Target sequence: MTMKIERVEAIPVSLPLAKPIRMAGAEVRTAHNVLVRIRTDAGLLGWGECASAPTFSGETQASIAAAVAGVLAPALLGEDPLRREALRAAMDRRLLGNNGAKSAVEIALFDLAGKALGAPVYELLGGRTREAARLFWHLGNADPAADAREAAARLREGFTFFKLKVGTTTVERDIAAALQVREAVGPECDLGADANQAWDVARAIRFARGAEPARLTFLEQPVPMGDLAGMAAVARASSVPILADEGIFTAQDVLAHAREGAARIVSVKLLKAGGFTGALRAVHAAESVHLPLHLTGKVAESSIATAALVHLAVAVRELEYGLGVTNHYLSADVVAEPLRGVGGHVRPPEGPGLGVEVDEARVARLRTPG

Starting binder, a 68-residue minibinder: MEELAEFEFKGMLYKLAVKNGTYYLQEQYVISGVSDIQDPEVKQAFLEFLEESKEQIPNFEYIMEKAR

Folding the sequences together gives this model.
């Protein structure tokens, strides 16, 4: 079967959220993402997606669309979509960074490859190691009692892993939230806290020590991403494992954190790594230096990017610190059957490629004007 | 990929290009083979552009045949 890429399209979409989410000091009501649609001369379609994240990745909706159609697509046209490593190398030669745009393209290439080979994407990633990925539930009410109530409700629905947003109130209020959530969910659940770079070292240590009775599973990114010495100082000063997210884009970042003792857990995101090939390099680097994994999506992604992440999550050798997906934040998705967790776990969709069925009419209605 | 020509239609810039003997039409959000132009108005504008510019377009007859 010899087929060639004949069409590449970047499709900006604006996906409404069910309720506003505060991100980076701004209120987010709409996810401005880019879908990628690749068509072959055999008539196969592959779909990919990247969320814009200007304050996180530095990429905007406009920049992702321009990178895909204007810079990356010329390297793809006329090529065999099965040659994913060669195409990644070609994209890297033409564009420095822009890992979100590359991720959207790579997800589409893997969807195409899965469809062409009659296999789900996770078979292209080494095959599944688990039937379902364990989900965490995000708690971000900035109010200890509200976080505790929400955690208790989700515990009754089968969640056993929670991640508490900290760093948006005082350290003392954040400690109270950690203690109250732990009390509400009991000793057997995992409970992490994510500060999203909010603290200096002193504040991070004060939180970690004051929250010791909460027995946190991890403390995520307590200080700014560039401060590896600060991450290491927090790690040395506390028994709680430190998790790096914002500081981990590449396999080299994983190795740097290991060398500095800056994290005991690493978070991989497809948009940080530039897609599946980059994500596997980061995963394999983490395995080689004995750093366990946490996998997350970016707020907020449709079921296209969510499915891609779930395929990765069931394929990695170990996923000790679970998975966070973001499509449930949306009030409108681009697939007929959005992915849903059941009992605190999620399964990849059935079928070849990503296994999602994109609804072209929904895509058309959700296109960003202009 | 080698750019051969450009034209404008309804405020959008379109570029005719070639790679390994295959001809493509590129715009802001899409690049596709000239035989796969989806928008009928764009297709018609492209065919008209080709006819108007045929003295400057290498391989004009082949490109026209593929695009129609």

The target was a mandelate racemase/muconate lactonizing enzyme C-terminal domain-containing protein from unclassified Candidatus Rokubacteria. Every structure and binding outcome here was predicted by computation, and none was measured in an experiment.

The site centred on the target strand from E6 to P12. Beside it lay a largely nonpolar helix and loop surface, including A65, A69, A73, P74 and L77, and a basic cluster of R7, R37 and R39. Binder residues Y29, I31 and G33 made backbone hydrogen bonds with target A10, V8 and E6, respectively, pairing the two chains as antiparallel strands. Binder M1, K19, Y24 and Q26 met the helix and loop, while D36 and Q38 sat by the target's R7.

## Trial 1: positions 31 and 36

With I to V at position 31 and D to Y at position 36, predicted binding rose. On the pairing strand, V31 kept the backbone bond to target V8 and the packing against A73 and L77, losing only P74. In the following loop, D36 had formed a salt bridge with target R39 and a backbone hydrogen bond to R7, but lay close to the acidic E6. Y36 instead rested against E6. Relief of charge repulsion may have helped, although neither change was tested alone. Both entered the parent sequence, the best design so far.

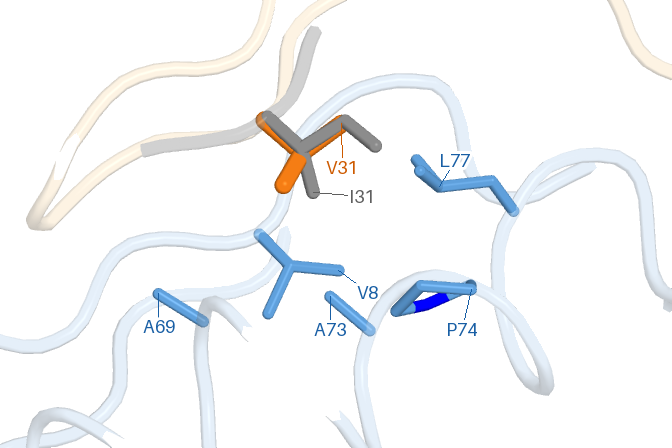
I to V at position 31, with the old side chain gray, the new one orange, and target V8, A73, P74 and L77 blue. Each close-up shows one of several predicted models, with close polar atoms joined by dashes; the text follows the consensus of the predictions, so the two can differ.

## Trial 2: position 29

With Y to S at position 29 in place, the binder was predicted to fall far short of the parent sequence. Y29, in the loop entering the pairing strand, had bonded to the backbone of target A10 and lain against P12 and A65. The variant could not be placed reliably on the target. Serine can make the same backbone bond, so the missing ring was the likelier cause. Y29 stayed.

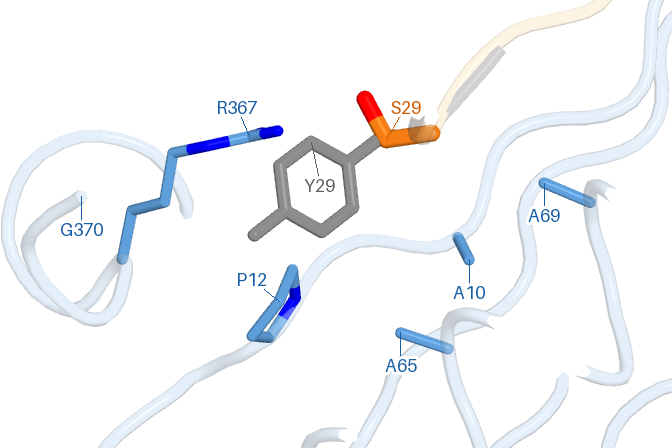
Y to S at position 29, near target A10, P12 and A65.

## Trial 3: positions 31 and 38

V to I at position 31 with Q to W at position 38 was about neutral for predicted binding. I31 held the bond to target V8 and the contact with L77, but not with A73. In the loop, W38 only grazed target R7, against which glutamine had packed. The added bulk brought no apparent benefit, and neither change was kept.

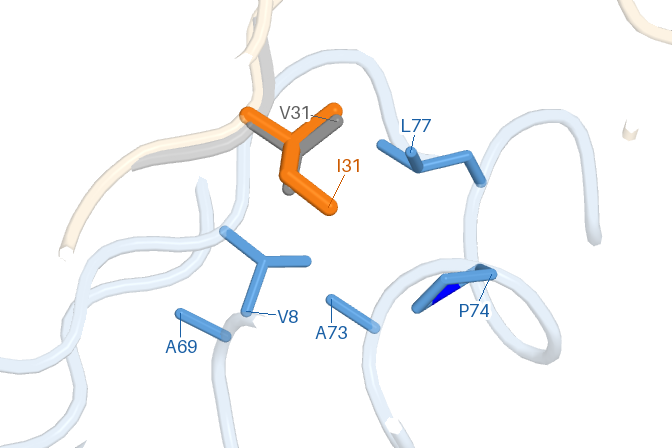
V to I at position 31, near target V8, A73 and L77.

## Trial 4: positions 30 and 38

V to G at position 30 and Q to D at position 38 made a looser binder than the parent sequence in the prediction. V30 had packed against target R7 and E9, whereas glycine merely brushed V8, E9 and A69. The binder's V31 also lost target A73. D38 stayed against target R7 and added salt bridges to R7 and R39. Glycine removes a side chain and makes a strand more flexible, which plausibly outweighed the new charge pairing. Both changes were discarded.

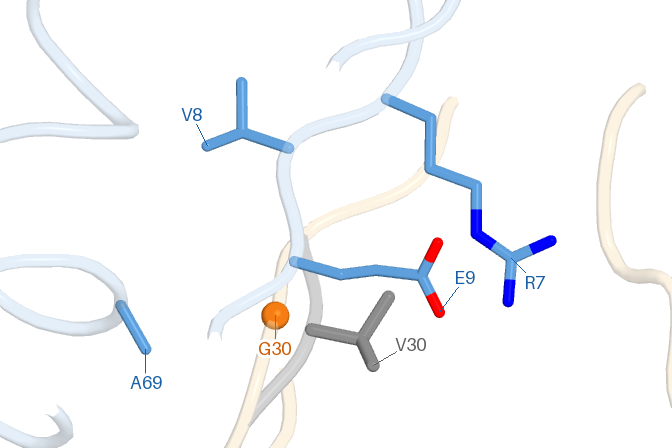
V to G at position 30, near target R7, V8 and E9.

## Trial 5: positions 29 and 38

The variant with Y to I at position 29 and Q to D at position 38 was modelled as a severely compromised binder. It had no dependable bound position, so its contacts could not be read. Trial 2 suggested position 29 as the cause, since branched isoleucine may not cover target P12 and A65 as a flat ring does. A contribution from D38 could not be excluded, and the parent sequence stood.

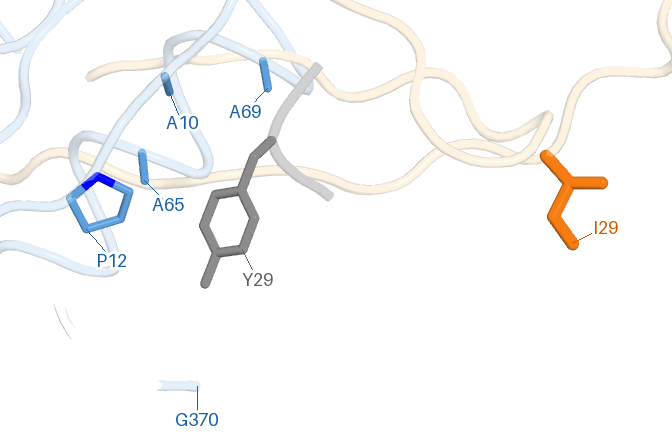
Y to I at position 29, overlaid on the earlier design's pose beside target A10, P12 and A65.

## Trial 6: positions 31 and 38

V to A at position 31 and Q to M at position 38 together did essentially nothing to computed binding. A31 kept the backbone bond to target V8 but no longer reached A73 or L77. M38 lay against target R7 as glutamine had, and binder Q26 gained a hydrogen bond to the backbone of target G70. Backbone pairing may therefore matter more at position 31 than side-chain size, unless the other contacts compensated. Neither change was carried forward.

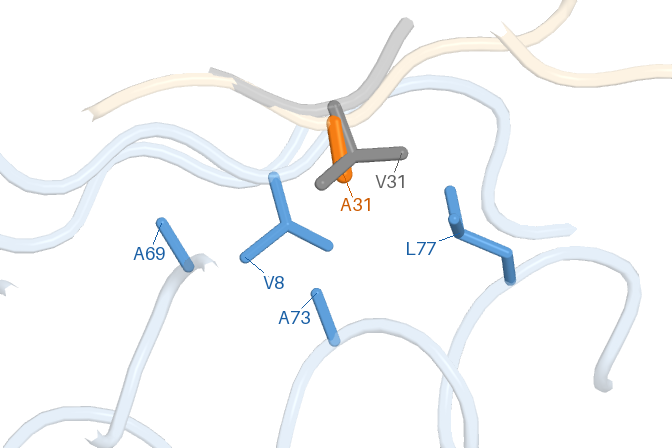
V to A at position 31, near target V8, A73 and L77.

## Trial 7: position 26

Given Q to Y at position 26, predicted binding dropped sharply. From the binder's third strand, Q26 had hydrogen-bonded to the backbone of target A69. The variant gave no trustworthy complex to inspect, but a rigid, bulky ring may have been hard to fit against the target helix. The change was rejected.

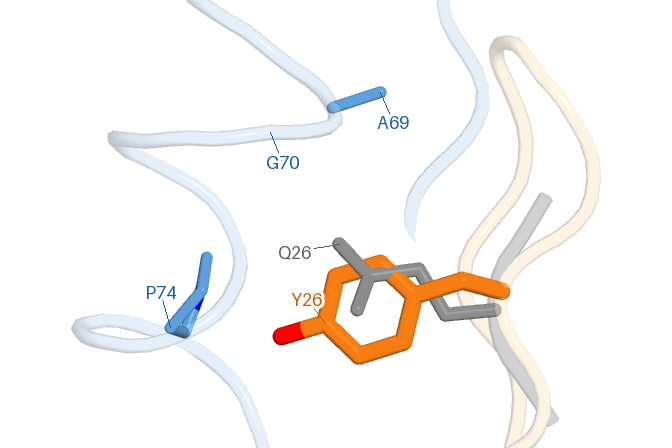
Q to Y at position 26, near target A69, G70 and P74.

## Trial 8: positions 31, 36 and 38

With V to D at position 31, Y to I at position 36 and Q to I at position 38, the binder was predicted to do far worse than the parent sequence. The old residues had met target A73 and L77, E6, and R7, respectively; the new ones could not be located with confidence. Aspartate would put a charge on a nonpolar patch and is a poor strand former, though either isoleucine could also have contributed. None was kept.

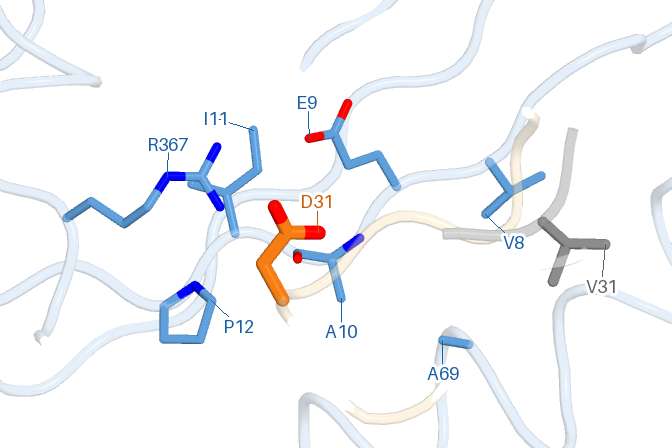
V to D at position 31, overlaid on the earlier design's pose with target V8 to P12 and A69.

## Trial 9: positions 1, 31 and 37

M to V at position 1, V to I at position 31 and I to W at position 37 were together unfavorable for predicted binding. The shorter V1 reached target P74 but lost L77, while I31 reproduced valine's contacts. In the loop, W37 only skimmed target R7, as isoleucine had, and the neighbouring binder Q38 lost its packing there. Either loss might explain the decline. The parent sequence was unchanged.

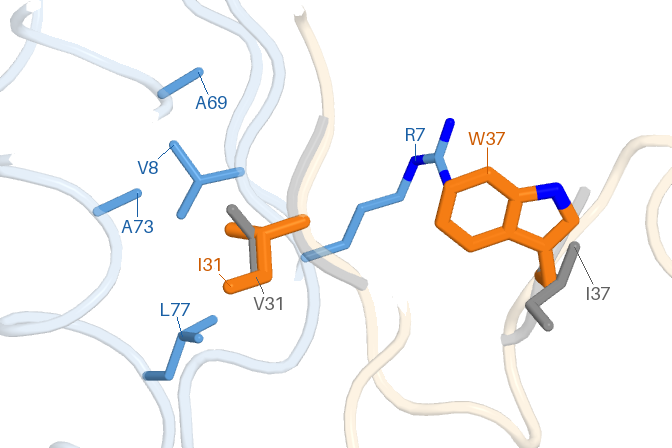
V to I at position 31 and I to W at position 37, with target R7, V8, A73 and L77.

## Trial 10: position 38

Q to E at position 38 was predicted to make the binder tighter than the parent sequence. E38 preserved the packing against target R7 and formed salt bridges with R7, R37 and R39, while binder Y36 gained contact with target D41. Glutamate has nearly glutamine's shape, so this single change pointed to charge. Attraction to the arginines apparently outweighed the nearby negative charge of target E9. E38 joined the parent sequence.

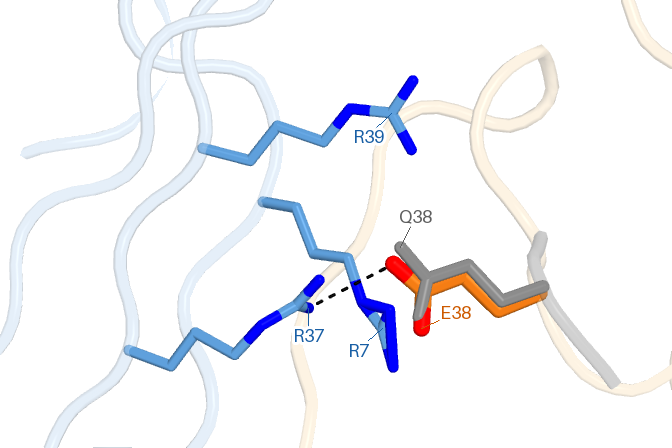
Q to E at position 38, near target R7, R37 and R39.

## Trial 11: positions 28, 30 and 38

The variant with Q to V at position 28, V to M at position 30 and E to W at position 38 behaved as a much poorer binder in the model. Loop position 28 remained in faint contact with target A65 and A69, and M30 covered R7 and E9 as valine had. W38 lay against target R7 but could form no salt bridges. That loss was the clearest difference and the likeliest cause, although it was not isolated. All three changes were dropped.

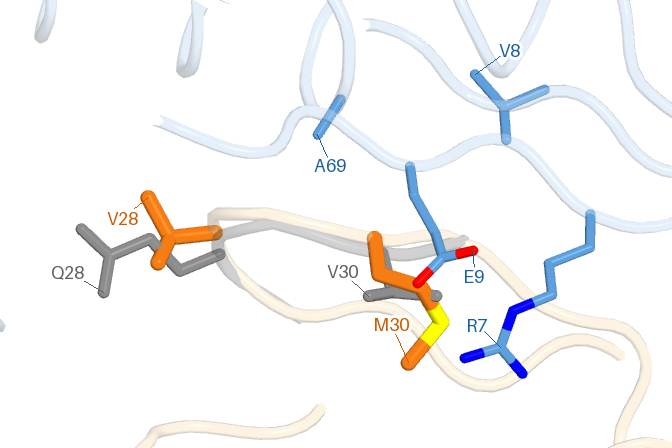
V to M at position 30 and Q to V at position 28, with target R7, E9 and A69.

## Trial 12: positions 18, 26 and 58

V to I at position 18, Q to M at position 26 and P to E at position 58 improved predicted binding over the parent sequence. M26 gave up the hydrogen bond to target A69 and only lightly met P74, while binder M1 picked up packing against target L77, a contact also seen in the starting design. Positions 18, in the second strand, and 58, in a loop, had no consistent target contact before or after. The contacts did not clearly explain the gain, but it suggested that tyrosine's shape, more than the lost bond, had caused the drop in trial 7. All three changes were kept.

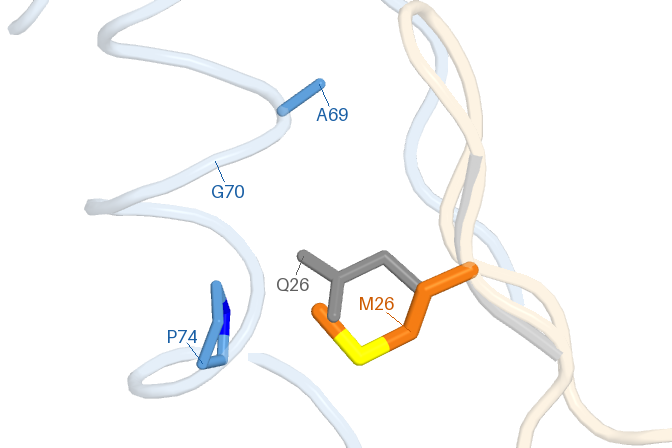
Q to M at position 26, near target A69, G70 and P74.

## Trial 13: positions 19, 24 and 36

Given K to Y at position 19, Y to I at position 24 and Y to F at position 36, computed binding fell steeply. From the second strand, K19 had hydrogen-bonded to the backbone of target P74 and L77 and paired with E79. From the third, Y24 had lain against target L77 and bonded to the backbone of G78. Y36 had by then covered target E6, R39 and D41. No reliable complex emerged for the variant. Losing lysine's charge and the hydrogen bonds to the target's backbone was a plausible cause, but the effects could not be separated. The parent sequence stood.

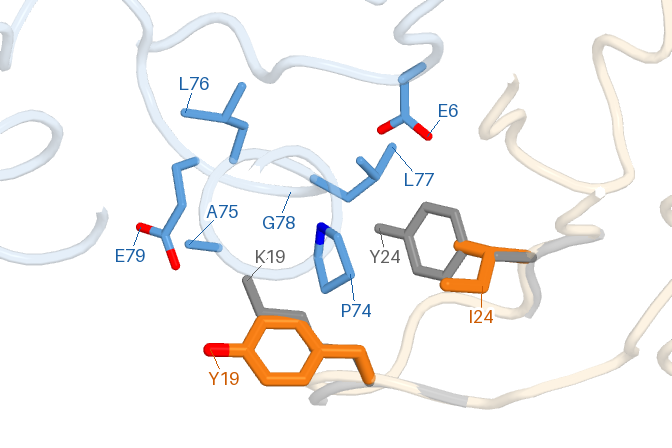
K to Y at position 19 and Y to I at position 24, overlaid on the earlier design's pose beside target P74 to E79.

## Trial 14: positions 22, 38 and 65

With T to I at position 22, E to S at position 38 and E to S at position 65, the binder was predicted to trail the parent sequence by a wide margin. S38 made a hydrogen bond to target R7 in place of glutamate's packing and salt bridges, and binder Y36 lost target R39 and D41. Position 22, in the third strand, lost only a marginal contact with target E6, and helical position 65 had no steady contact either way. The missing charge at position 38 was again the leading suspect. None of the changes was kept.

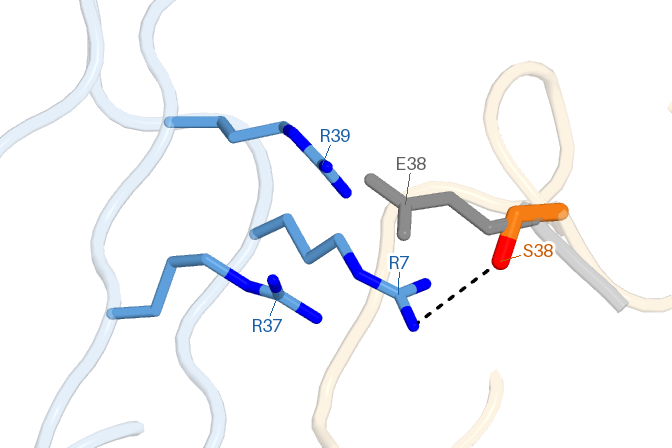
E to S at position 38, near target R7, R37 and R39.

## The resulting design

The best design came from trial 12 and was predicted to bind far better than the start. It carried V to I at position 18, Q to M at position 26, I to V at position 31, D to Y at position 36, Q to E at position 38 and P to E at position 58.

Final sequence: MEELAEFEFKGMLYKLAIKNGTYYLMEQYVVSGVSYIEDPEVKQAFLEFLEESKEQIENFEYIMEKAR

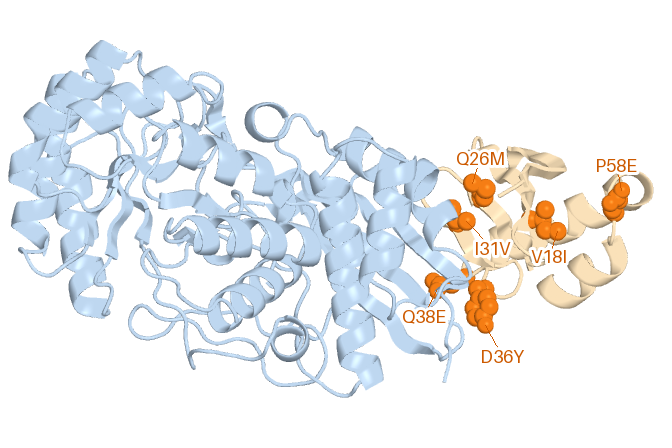
The final complex, with the target pale blue, the binder pale orange, and side chains that differ from the start as orange spheres.

## What the predictions favored

The predictions favored a binder that paired its backbone at positions 29, 31 and 33 with target A10, V8 and E6. Along that stretch, they favored tyrosine at 29, over target P12 and A65, and valine at 30, over R7 and E9. Position 31 accepted nonpolar side chains from alanine to isoleucine in the combinations tried.

The clearest single gain was glutamate at binder position 38, facing target R7, R37 and R39, with the uncharged binder Y36 nearby on target E6. Across the strand, the best design held target P74 to E79 with a long nonpolar M1, a positive K19 and a hydrogen-bonding Y24, though these were only tested in groups.

The predictions argued directly against serine at 29 and tyrosine at 26, where the flexible glutamine and methionine both fitted. With less certainty, because other changes came with them, they also argued against glycine at 30, aspartate at 31, replacing K19 and Y24 together, and removing the negative charge at 38.